User: The target is an SCP2 domain-containing protein.

Target sequence: MNAKEKLRALVEKMNREPAHIAEEKDRVFQFDLKESGSIQVQFKDGKAYMIEEATEEPNVTLKMNDESFIKMLNDDLNTTMAFMSGKLKVDGSMGLAMKLQQLVKEYKEVS

Starting antibody, numbered sequentially along each chain: VH: DVQLQESGPSLVKPSQTLSLTCSVTGDSVSDSLWSWIRKFPGNRLEYMGYVDTDGETYYNPSLKSRISITRDTSKNQYYLDLNSVTTEDTATYYCANGSGLYWGQGTLVTVSA VL: DIVLTQSPATLSVTPGNSVSLSCRASQSVEFLLHWYQQKSHESPRLLIKAASTRASGIPSRFSGSGSGTDFTLSINSVETEDFGMYFCQQFGKKPYTFGGGTKLEIK

A model of the two together, with the target as the first chain:
């Protein structure tokens, strides 16, 4: 699956099994992907929304190539090491990037 | 094995431009984030800025646009230019990679008339 | 700018004893704090990354803890090669800043 398809599948999982996002604060994550362009995920009222046109004000923007993003969505990217090496650029809180990594890990076992 | 080495003048006159080179071996300068850090007399460290894998830069606002960081991928080097120096710019200058795992040996630059 | 305050400024210790070095941030930096060692005439050496993870090749007698604004570097059973300067550095918010350092010296 490409980066957009992978993200869409994760967002669908989140809404199908919302327990792990039920207490998430309302936030907008923006992903500036080198090959696929900008995409957003909005958490609002315990639900997740994929926004393919980056129209919302982001709380955090994560910049990376598509390969690294797919690794992140597969729980195969160490987010802190990617940031330190320059593979991941963060505009905003690094703690939000780590929160996303934790959510990905929690949804790895969800079918 | 990644190695970094600073080079450039050890003495610069006030109002001139301080120019340093960092030569990188064991990694491509285009594949990582590369920083400049300086240590003042009295053990105060200052993070000056970086150039990233896309060639985009970040500069510490304290340097007030006096700073420029550039790279040359064909020579596998990156550079520091600091304009309009004063005696307060006297420091040991280090190049380092983004993770902080690899540093050059440092070069002392004295700004004096 | 985020100010990192290290204490004490100087710490005298007999080899074999254990010590703790403090770094306090003026605002939360979450976990995004490094510890460096710098000996005389050497470059900084990364000891602890992201508050608590030892860098490759760093002895297990070094450990880091804390988050938010309060951070500690612990050195268990100090060895003679451990004497020198110790700096914390935050990378949570630009501009990235360093602490003023703690000098670890022989008692």
């Amino acid at each position: 699956m490409n980066a957009k398809e992978k993200l869409r599948a994760l967002v669908e999982k989140m809404n199908r099994e919302p327990a792990h996002i039920a207490e998430e604060k309302d936030r907008v994550f923006q992903f500036d992907l080198k090959e696929s362009g900008s995409i957003q995920v909005q958490f609002k009222d315990g639900k997740a929304y994929m926004i393919e046109e980056a129209t919302e004000e982001p709380n955090v923007t994560l910049k990376m190539n598509d390969e690294s993003f797919i690794k992140m969505l597969n729980d195969d990217l160490n987010t802190t090491m990617a940031f330190m090496s320059g593979k991941l650029k963060v505009d905003g809180s690094m703690g939000l990037a780590m929160k996303l990594q934790q959510l990905v890990k929690e949804y790895k076992e969800v079918s | 094995d990644v190695q970094l080495q600073e080079s450039g003048p050890s003495l610069v006159k006030p109002s001139q431009t301080l120019s340093l080179t960092c030569s990188v071996t064991g990694d491509s300068v285009s594949d990582s984030l590369w920083s400049w850090i300086r240590k003042f007399p009295g053990n105060r460290l200052e993070y000056m800025g970086y150039v990233d894998t896309d060639g985009e830069t970040y500069y510490n606002p304290s340097l007030k646009s006096r700073i420029s960081i550039t790279r040359d991928t064909s020579k596998n080097q990156y550079y520091l230019d600091l304009n309009s120096v004063t005696t307060e710019d006297t420091a040991t200058y280090y190049c380092a990679n983004g993770s902080g795992l690899y540093w050059g040996q440092g070069t002392l630059v004295t700004v004096s008339a | 700018d985020i100010v990192l305050t290290q204490s004490p400024a100087t710490l005298s210790v007999t080899p074999g004893n254990s010590v703790s070095l403090s770094c306090r941030a003026s605002q939360s930096v979450e976990f995004l704090l490094h510890w460096y060692q710098q000996k005389s005439h050497e470059s900084p050496r990364l000891l602890i990354k992201a508050a608590s993870t030892r860098a490759s090749g760093i002895p297990s007698r070094f450990s880091g803890s804390g988050s938010g604004t309060d951070f500690t570097l612990s050195i268990n059973s100090v060895e003679t090669e451990d004497f020198g300067m110790y700096f914390c550095q935050q990378f949570g918010k630009k501009p990235y800043t360093f602490g003023g350092g703690t000098k670890l010296e022989i008692k």

All structures and binding effects here are model predictions, not experimental findings. What happens with heavy D54E, heavy G98E and light E30M?

Advisor: Predicted affinity is far lower, and no reliable complex emerges. In the starting design, heavy Asp54 forms a salt bridge with target Lys89, heavy Gly98 grazes target Met84, and light Glu30 hydrogen-bonds to target Ser93 and the Gly95 backbone. Methionine cannot match those bonds, and glutamate may crowd position 98.

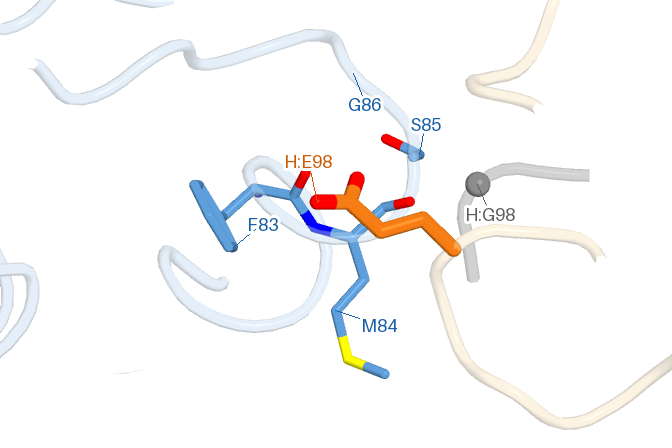
Heavy G98E near target Met84 and Ser85, with the old side chain gray, the new one orange and target residues blue. Here and below, any dashes link polar atoms that lie close in one sampled model; a bond that most other predictions lack is treated as absent in the text.

User: What about heavy D52N with light E30D?

Advisor: Computed binding goes down sharply, leaving the placement uncertain. Asparagine removes the charge that pairs heavy Asp52 with target Lys89, while the shorter light Asp30 may not reach target Ser93. Either could be responsible.

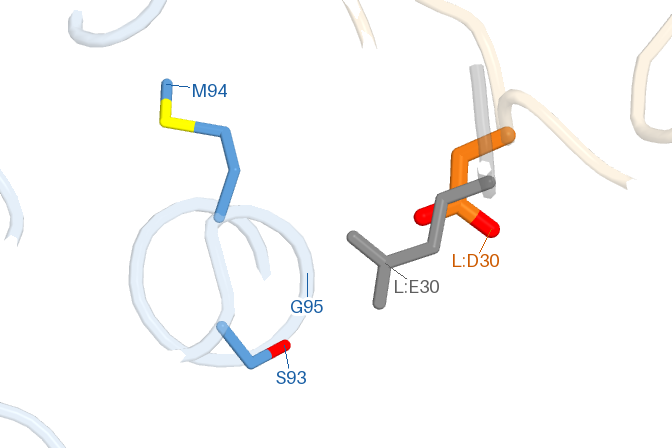
Light E30D beside target Ser93, Met94 and Gly95.

User: And heavy S32N?

Advisor: This is predicted to be beneficial and becomes the working design. Both serine and asparagine only brush target Ser85, so the contacts do not explain the gain.

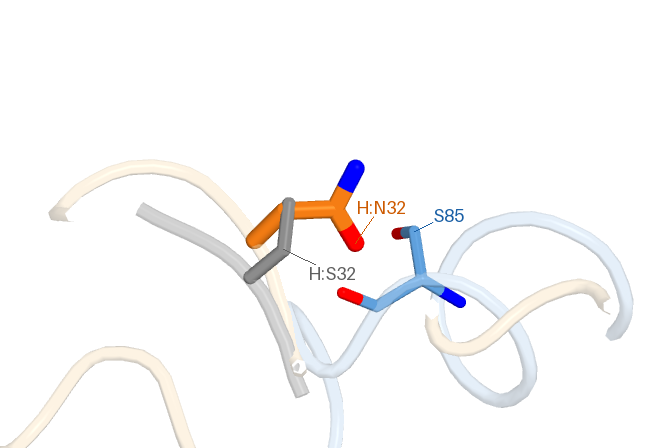
Heavy S32N beside target Ser85.

User: How do heavy L33R, T53A and S99P fare?

Advisor: Predicted affinity is higher, and all three edits are kept. Heavy Arg33 retains leucine's backbone hydrogen bond to target Ser85 and contact with Gly86, and also packs against Ser85. Heavy Ala53 loses threonine's faint touch on target Gly86. Heavy Pro99 trades serine's backbone bond to target Met84 for packing against Met81, Met84 and Ser85, while light Leu32 gains target Phe83. Proline's nonpolar ring plausibly suits the methionines, though no edit is isolated.

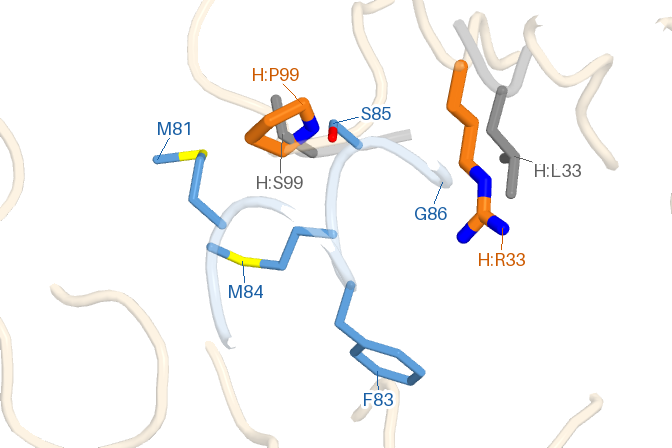
Heavy L33R and S99P with target Met81, Met84, Ser85 and Gly86.

User: What do heavy D31N, heavy D52L and light F91Y do?

Advisor: They are predicted to be severely damaging, with no dependable binding mode. Heavy Asp31 only skims target Lys87, but leucine cannot replace the salt bridge from heavy Asp52 to target Lys89. Tyrosine also adds a hydroxyl where light Phe91 meets the nonpolar target Phe83 and Met84.

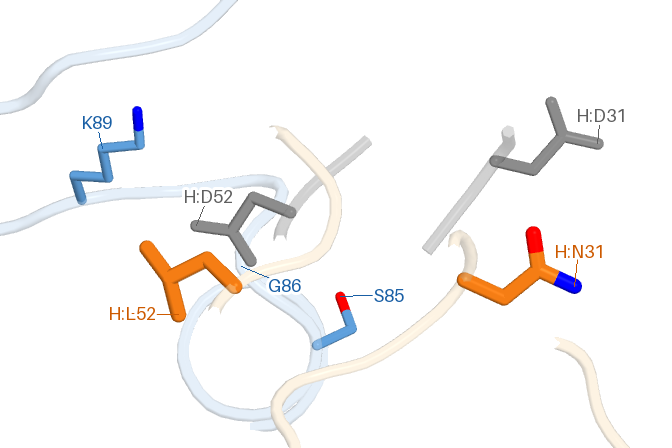
Heavy D52L and D31N near target Ser85, Gly86 and Lys89.

User: And light F31V with G92S?

Advisor: This mutant is a much poorer predicted binder. Light Phe31 lies against target Met94 and Met98, whereas valine reaches only Met98. Light position 92 makes no lasting contact either way. Light Phe91 gains target Thr80, but light Glu30 loses its Ser93 packing and Met94 backbone bond, and light Leu32 loses Phe83. The large ring may help seat the whole loop.

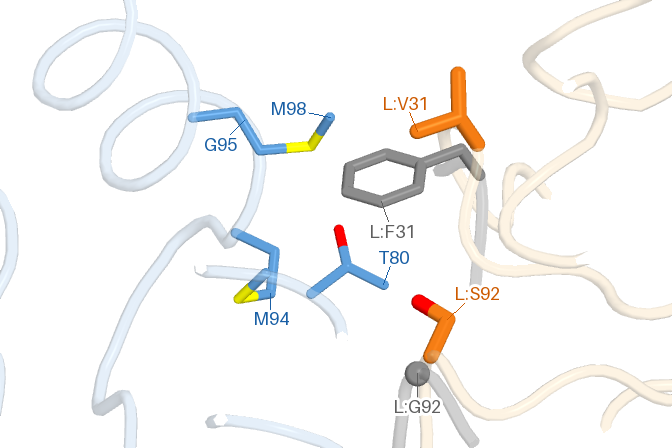
Light F31V and G92S with target Thr80, Met94, Gly95 and Met98.

User: What about light F31N alone?

Advisor: Computed binding goes down steeply, and the complex is no longer well defined. This single edit suggests that target Met94 and Met98 need a broad hydrophobic partner, which a small polar amide cannot supply.

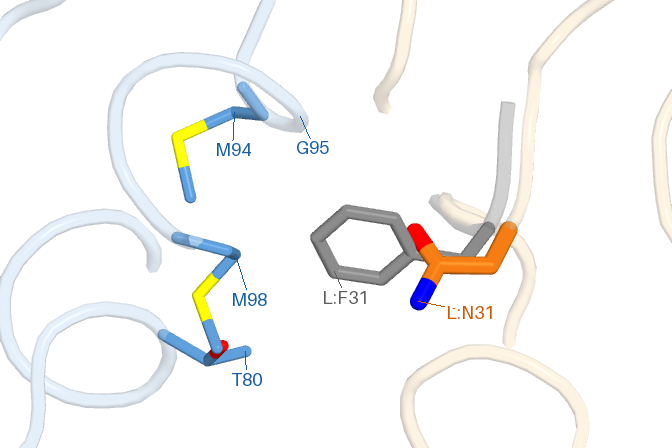
Light F31N, overlaid on the earlier design's pose, near target Met94 and Met98.

User: How about heavy G98M and P99M?

Advisor: The pair is predicted to be strongly deleterious, with no trustworthy arrangement on the target. Heavy Gly98 and Pro99 sit by target Met84. Methionines are nonpolar, but their length may crowd this spot, and losing proline may loosen the loop.

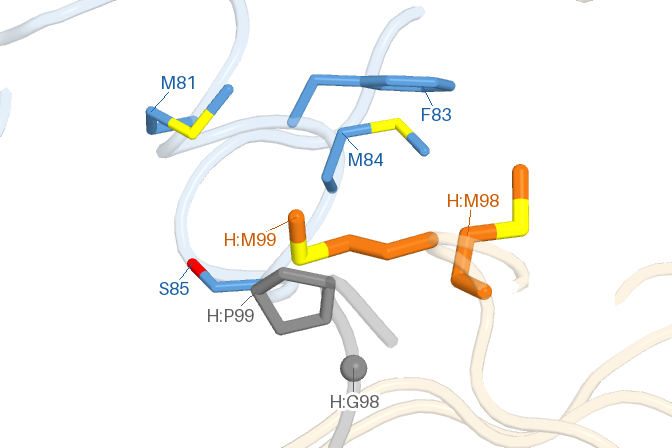
Heavy G98M and P99M with target Met81, Met84 and Ser85.

User: And heavy E56D with P99D?

Advisor: Predicted affinity is lower. Heavy Asp56 keeps glutamate's salt bridge to target Lys89 and packs against it, and heavy Asp54 gains a bridge to target Lys34. Heavy Asp99, however, retains Met84 while losing proline's contacts with target Met81 and Ser85. Reduced packing and a charge beside methionines are the likelier costs.

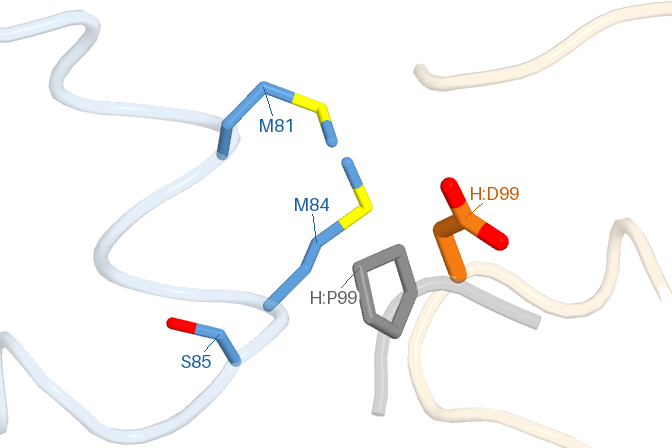
Heavy P99D beside target Met81, Met84 and Ser85.

User: What does heavy R33S do?

Advisor: It is predicted to be highly damaging, leaving no convincing complex. Serine could in principle keep the backbone bond to target Ser85, so the loss probably reflects arginine's packing on Ser85 and Gly86. The earlier leucine also has bulk that serine lacks.

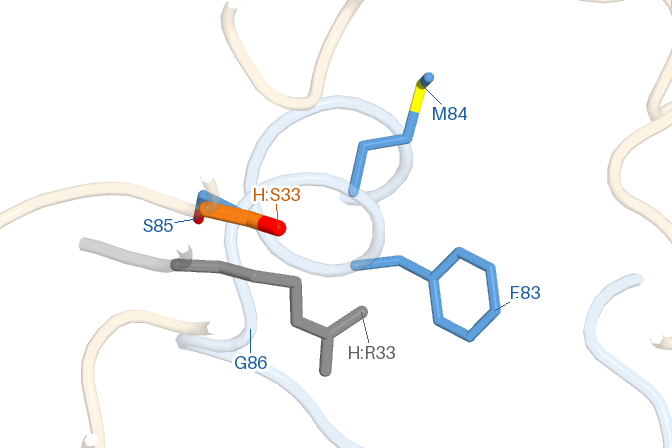
Heavy R33S near target Ser85 and Gly86.

User: And heavy R33K with light F91P?

Advisor: Computed binding goes down a long way, and the docking is unresolved. Lysine keeps the charge but not arginine's flat tip near target Ser85. Proline removes the aromatic ring lying against target Phe83 and Met84. Their effects cannot be separated.

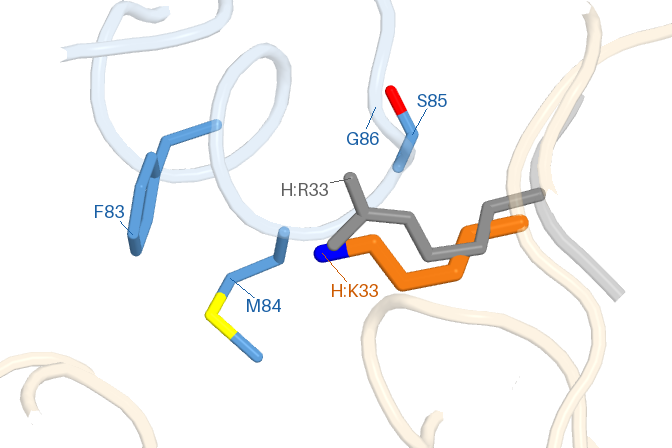
Heavy R33K near target Met84, Ser85 and Gly86.

User: What about heavy D52G with light E30P?

Advisor: The mutant is a far poorer predicted binder, without a settled position. Glycine gives up the salt bridge to target Lys89. Proline cannot reproduce light Glu30's hydrogen bonds to target Ser93 and the backbone of Met94 and Gly95.

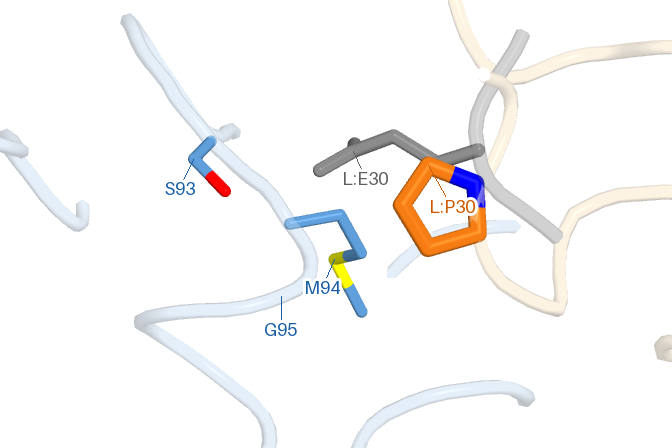
Light E30P beside target Ser93, Met94 and Gly95.

User: How do heavy D54Y, E56S and G98Y fare?

Advisor: Predicted affinity is much lower, with no credible binding geometry. Heavy Asp54 and Glu56 both lose the charge that pairs with target Lys89, and a bulky ring replaces glycine beside target Met84. Lost attraction and crowding may both contribute.

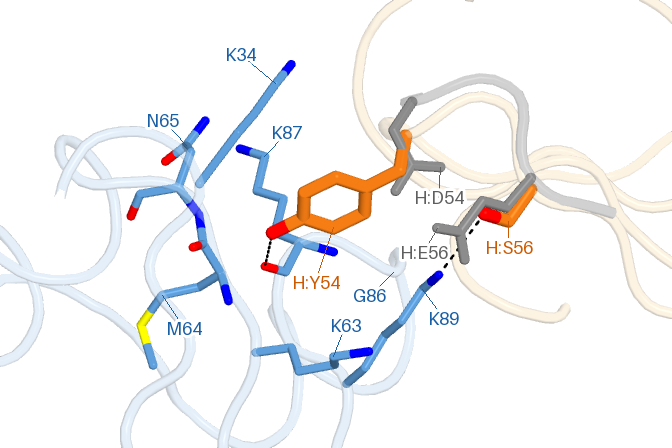
Heavy D54Y and E56S near target Lys34, Lys87 and Lys89.

User: And heavy R33K, heavy D54K and light F91L?

Advisor: These are predicted to be very deleterious, and no clear complex forms. Heavy Lys54 puts a positive charge by target Lys89, probably turning attraction into repulsion. Heavy Lys33 and light Leu91 may also fit less well against the target stretch from Phe83 to Gly86.

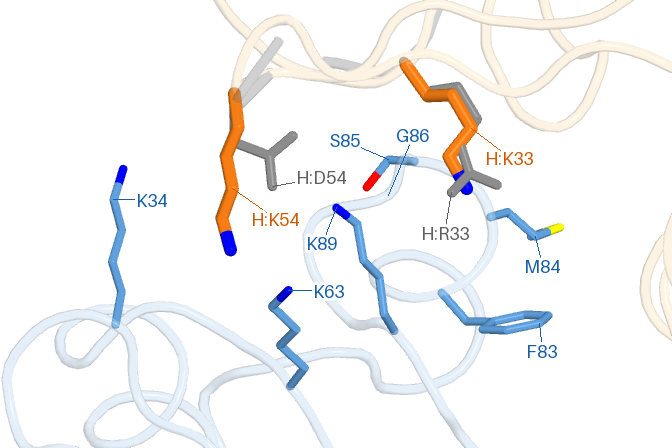
Heavy R33K and D54K, overlaid on the earlier design's pose, near target Ser85, Gly86 and Lys89.

User: What happens with heavy D31E and D54Y?

Advisor: Computed binding goes down. Heavy Glu31, like aspartate, just grazes target Lys87. Heavy Tyr54 packs against target Lys34, Met64 and Lys89 and hydrogen-bonds to the Asn65 and Lys87 backbones. These contacts apparently fail to repay the lost Lys89 salt bridge and heavy Arg33's lost packing on target Ser85.

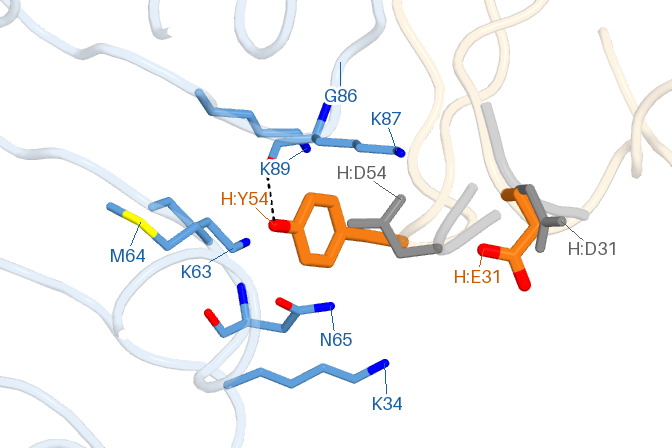
Heavy D54Y and D31E with target Lys34, Met64, Asn65, Lys87 and Lys89.

User: And heavy D52N, heavy D54Y and light E30A?

Advisor: Predicted affinity is drastically lower, and the placement is unreliable. The heavy edits remove salt bridges to target Lys89, while alanine strips light Glu30's bonds around target Ser93. Tyr54 still allows a modelled complex in the previous mutant, so the other edits probably add to the harm.

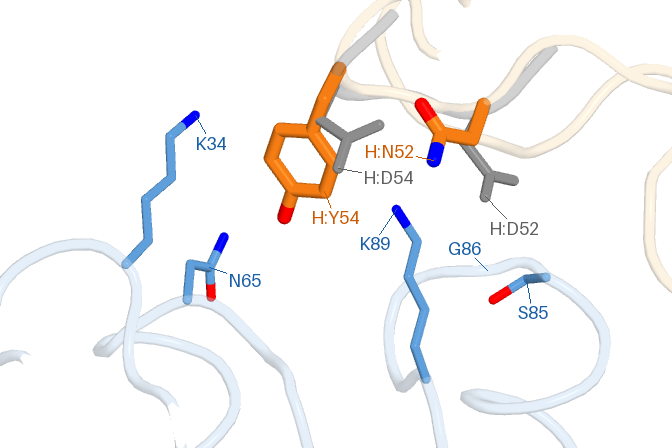
Heavy D54Y and D52N, overlaid on the earlier design's pose, near target Lys34, Asn65 and Lys89.

User: What about heavy W34S with G98A?

Advisor: This is predicted to be strongly advantageous and becomes the working design. Heavy Ala98 packs against target Met84, which glycine only brushes, so a methyl group seems to fit. Heavy position 34 has no stable target contact before or after, though it may reshape nearby loops. The backbone bond to target Ser85 passes from heavy Arg33 to heavy Ala53, which also packs on target Lys87, and light Glu30 gains packing on target Met94. Neither edit can take sole credit.

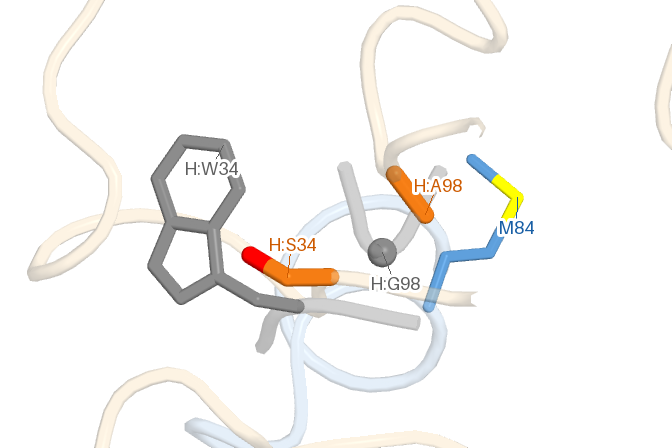
Heavy G98A and W34S, with target Met84.

User: Which design is best overall?

Advisor: That mutant, carrying heavy S32N, L33R, W34S, T53A, G98A and S99P with an unchanged light chain. Its predicted affinity is far higher than the starting design's, and its interface is modelled with confidence.

Final sequences: VH: DVQLQESGPSLVKPSQTLSLTCSVTGDSVSDNRSSWIRKFPGNRLEYMGYVDADGETYYNPSLKSRISITRDTSKNQYYLDLNSVTTEDTATYYCANAPGLYWGQGTLVTVSA VL: DIVLTQSPATLSVTPGNSVSLSCRASQSVEFLLHWYQQKSHESPRLLIKAASTRASGIPSRFSGSGSGTDFTLSINSVETEDFGMYFCQQFGKKPYTFGGGTKLEIK

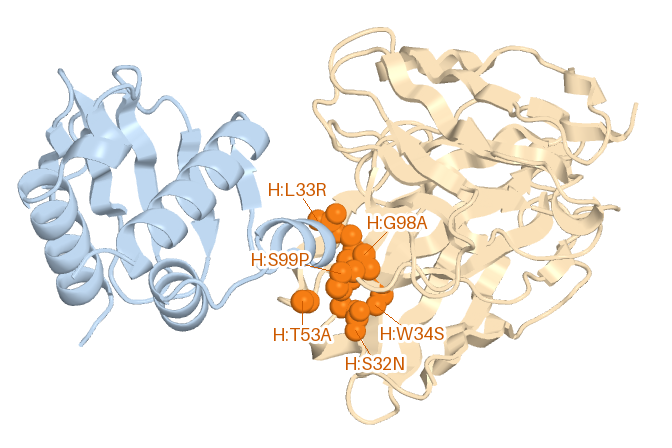
The whole final complex, with the target pale blue, the binder pale orange and side chains that differ from the start as orange spheres.

User: What does this target want from a binder?

Advisor: The predictions favor nonpolar packing on the target's methionine-rich helices. Compact heavy Ala98 and Pro99 cover target Met84, with proline also reaching Met81. Light Phe91, Leu32 and His34 share target Phe83 and Met84, while aromatic light Phe31 covers Met94 and Met98.

Around that patch, they favor acidic heavy Asp54 and Glu56 facing target Lys89, and light Glu30 hydrogen-bonding around target Ser93. Heavy Arg33 supplies bulk against target Met84 and Ser85, and heavy Ala53 a backbone bond to Ser85. Heavy Asp52 has no steady contact in the final model, yet every mutant replacing it fares poorly.

The clearest things to avoid are small polar residues at light 31 and heavy 33. On evidence from combined edits only, the predictions also disfavor large side chains at heavy 98, a charge at heavy 99, removing acids near target Lys89, and replacing light Glu30 or Phe91.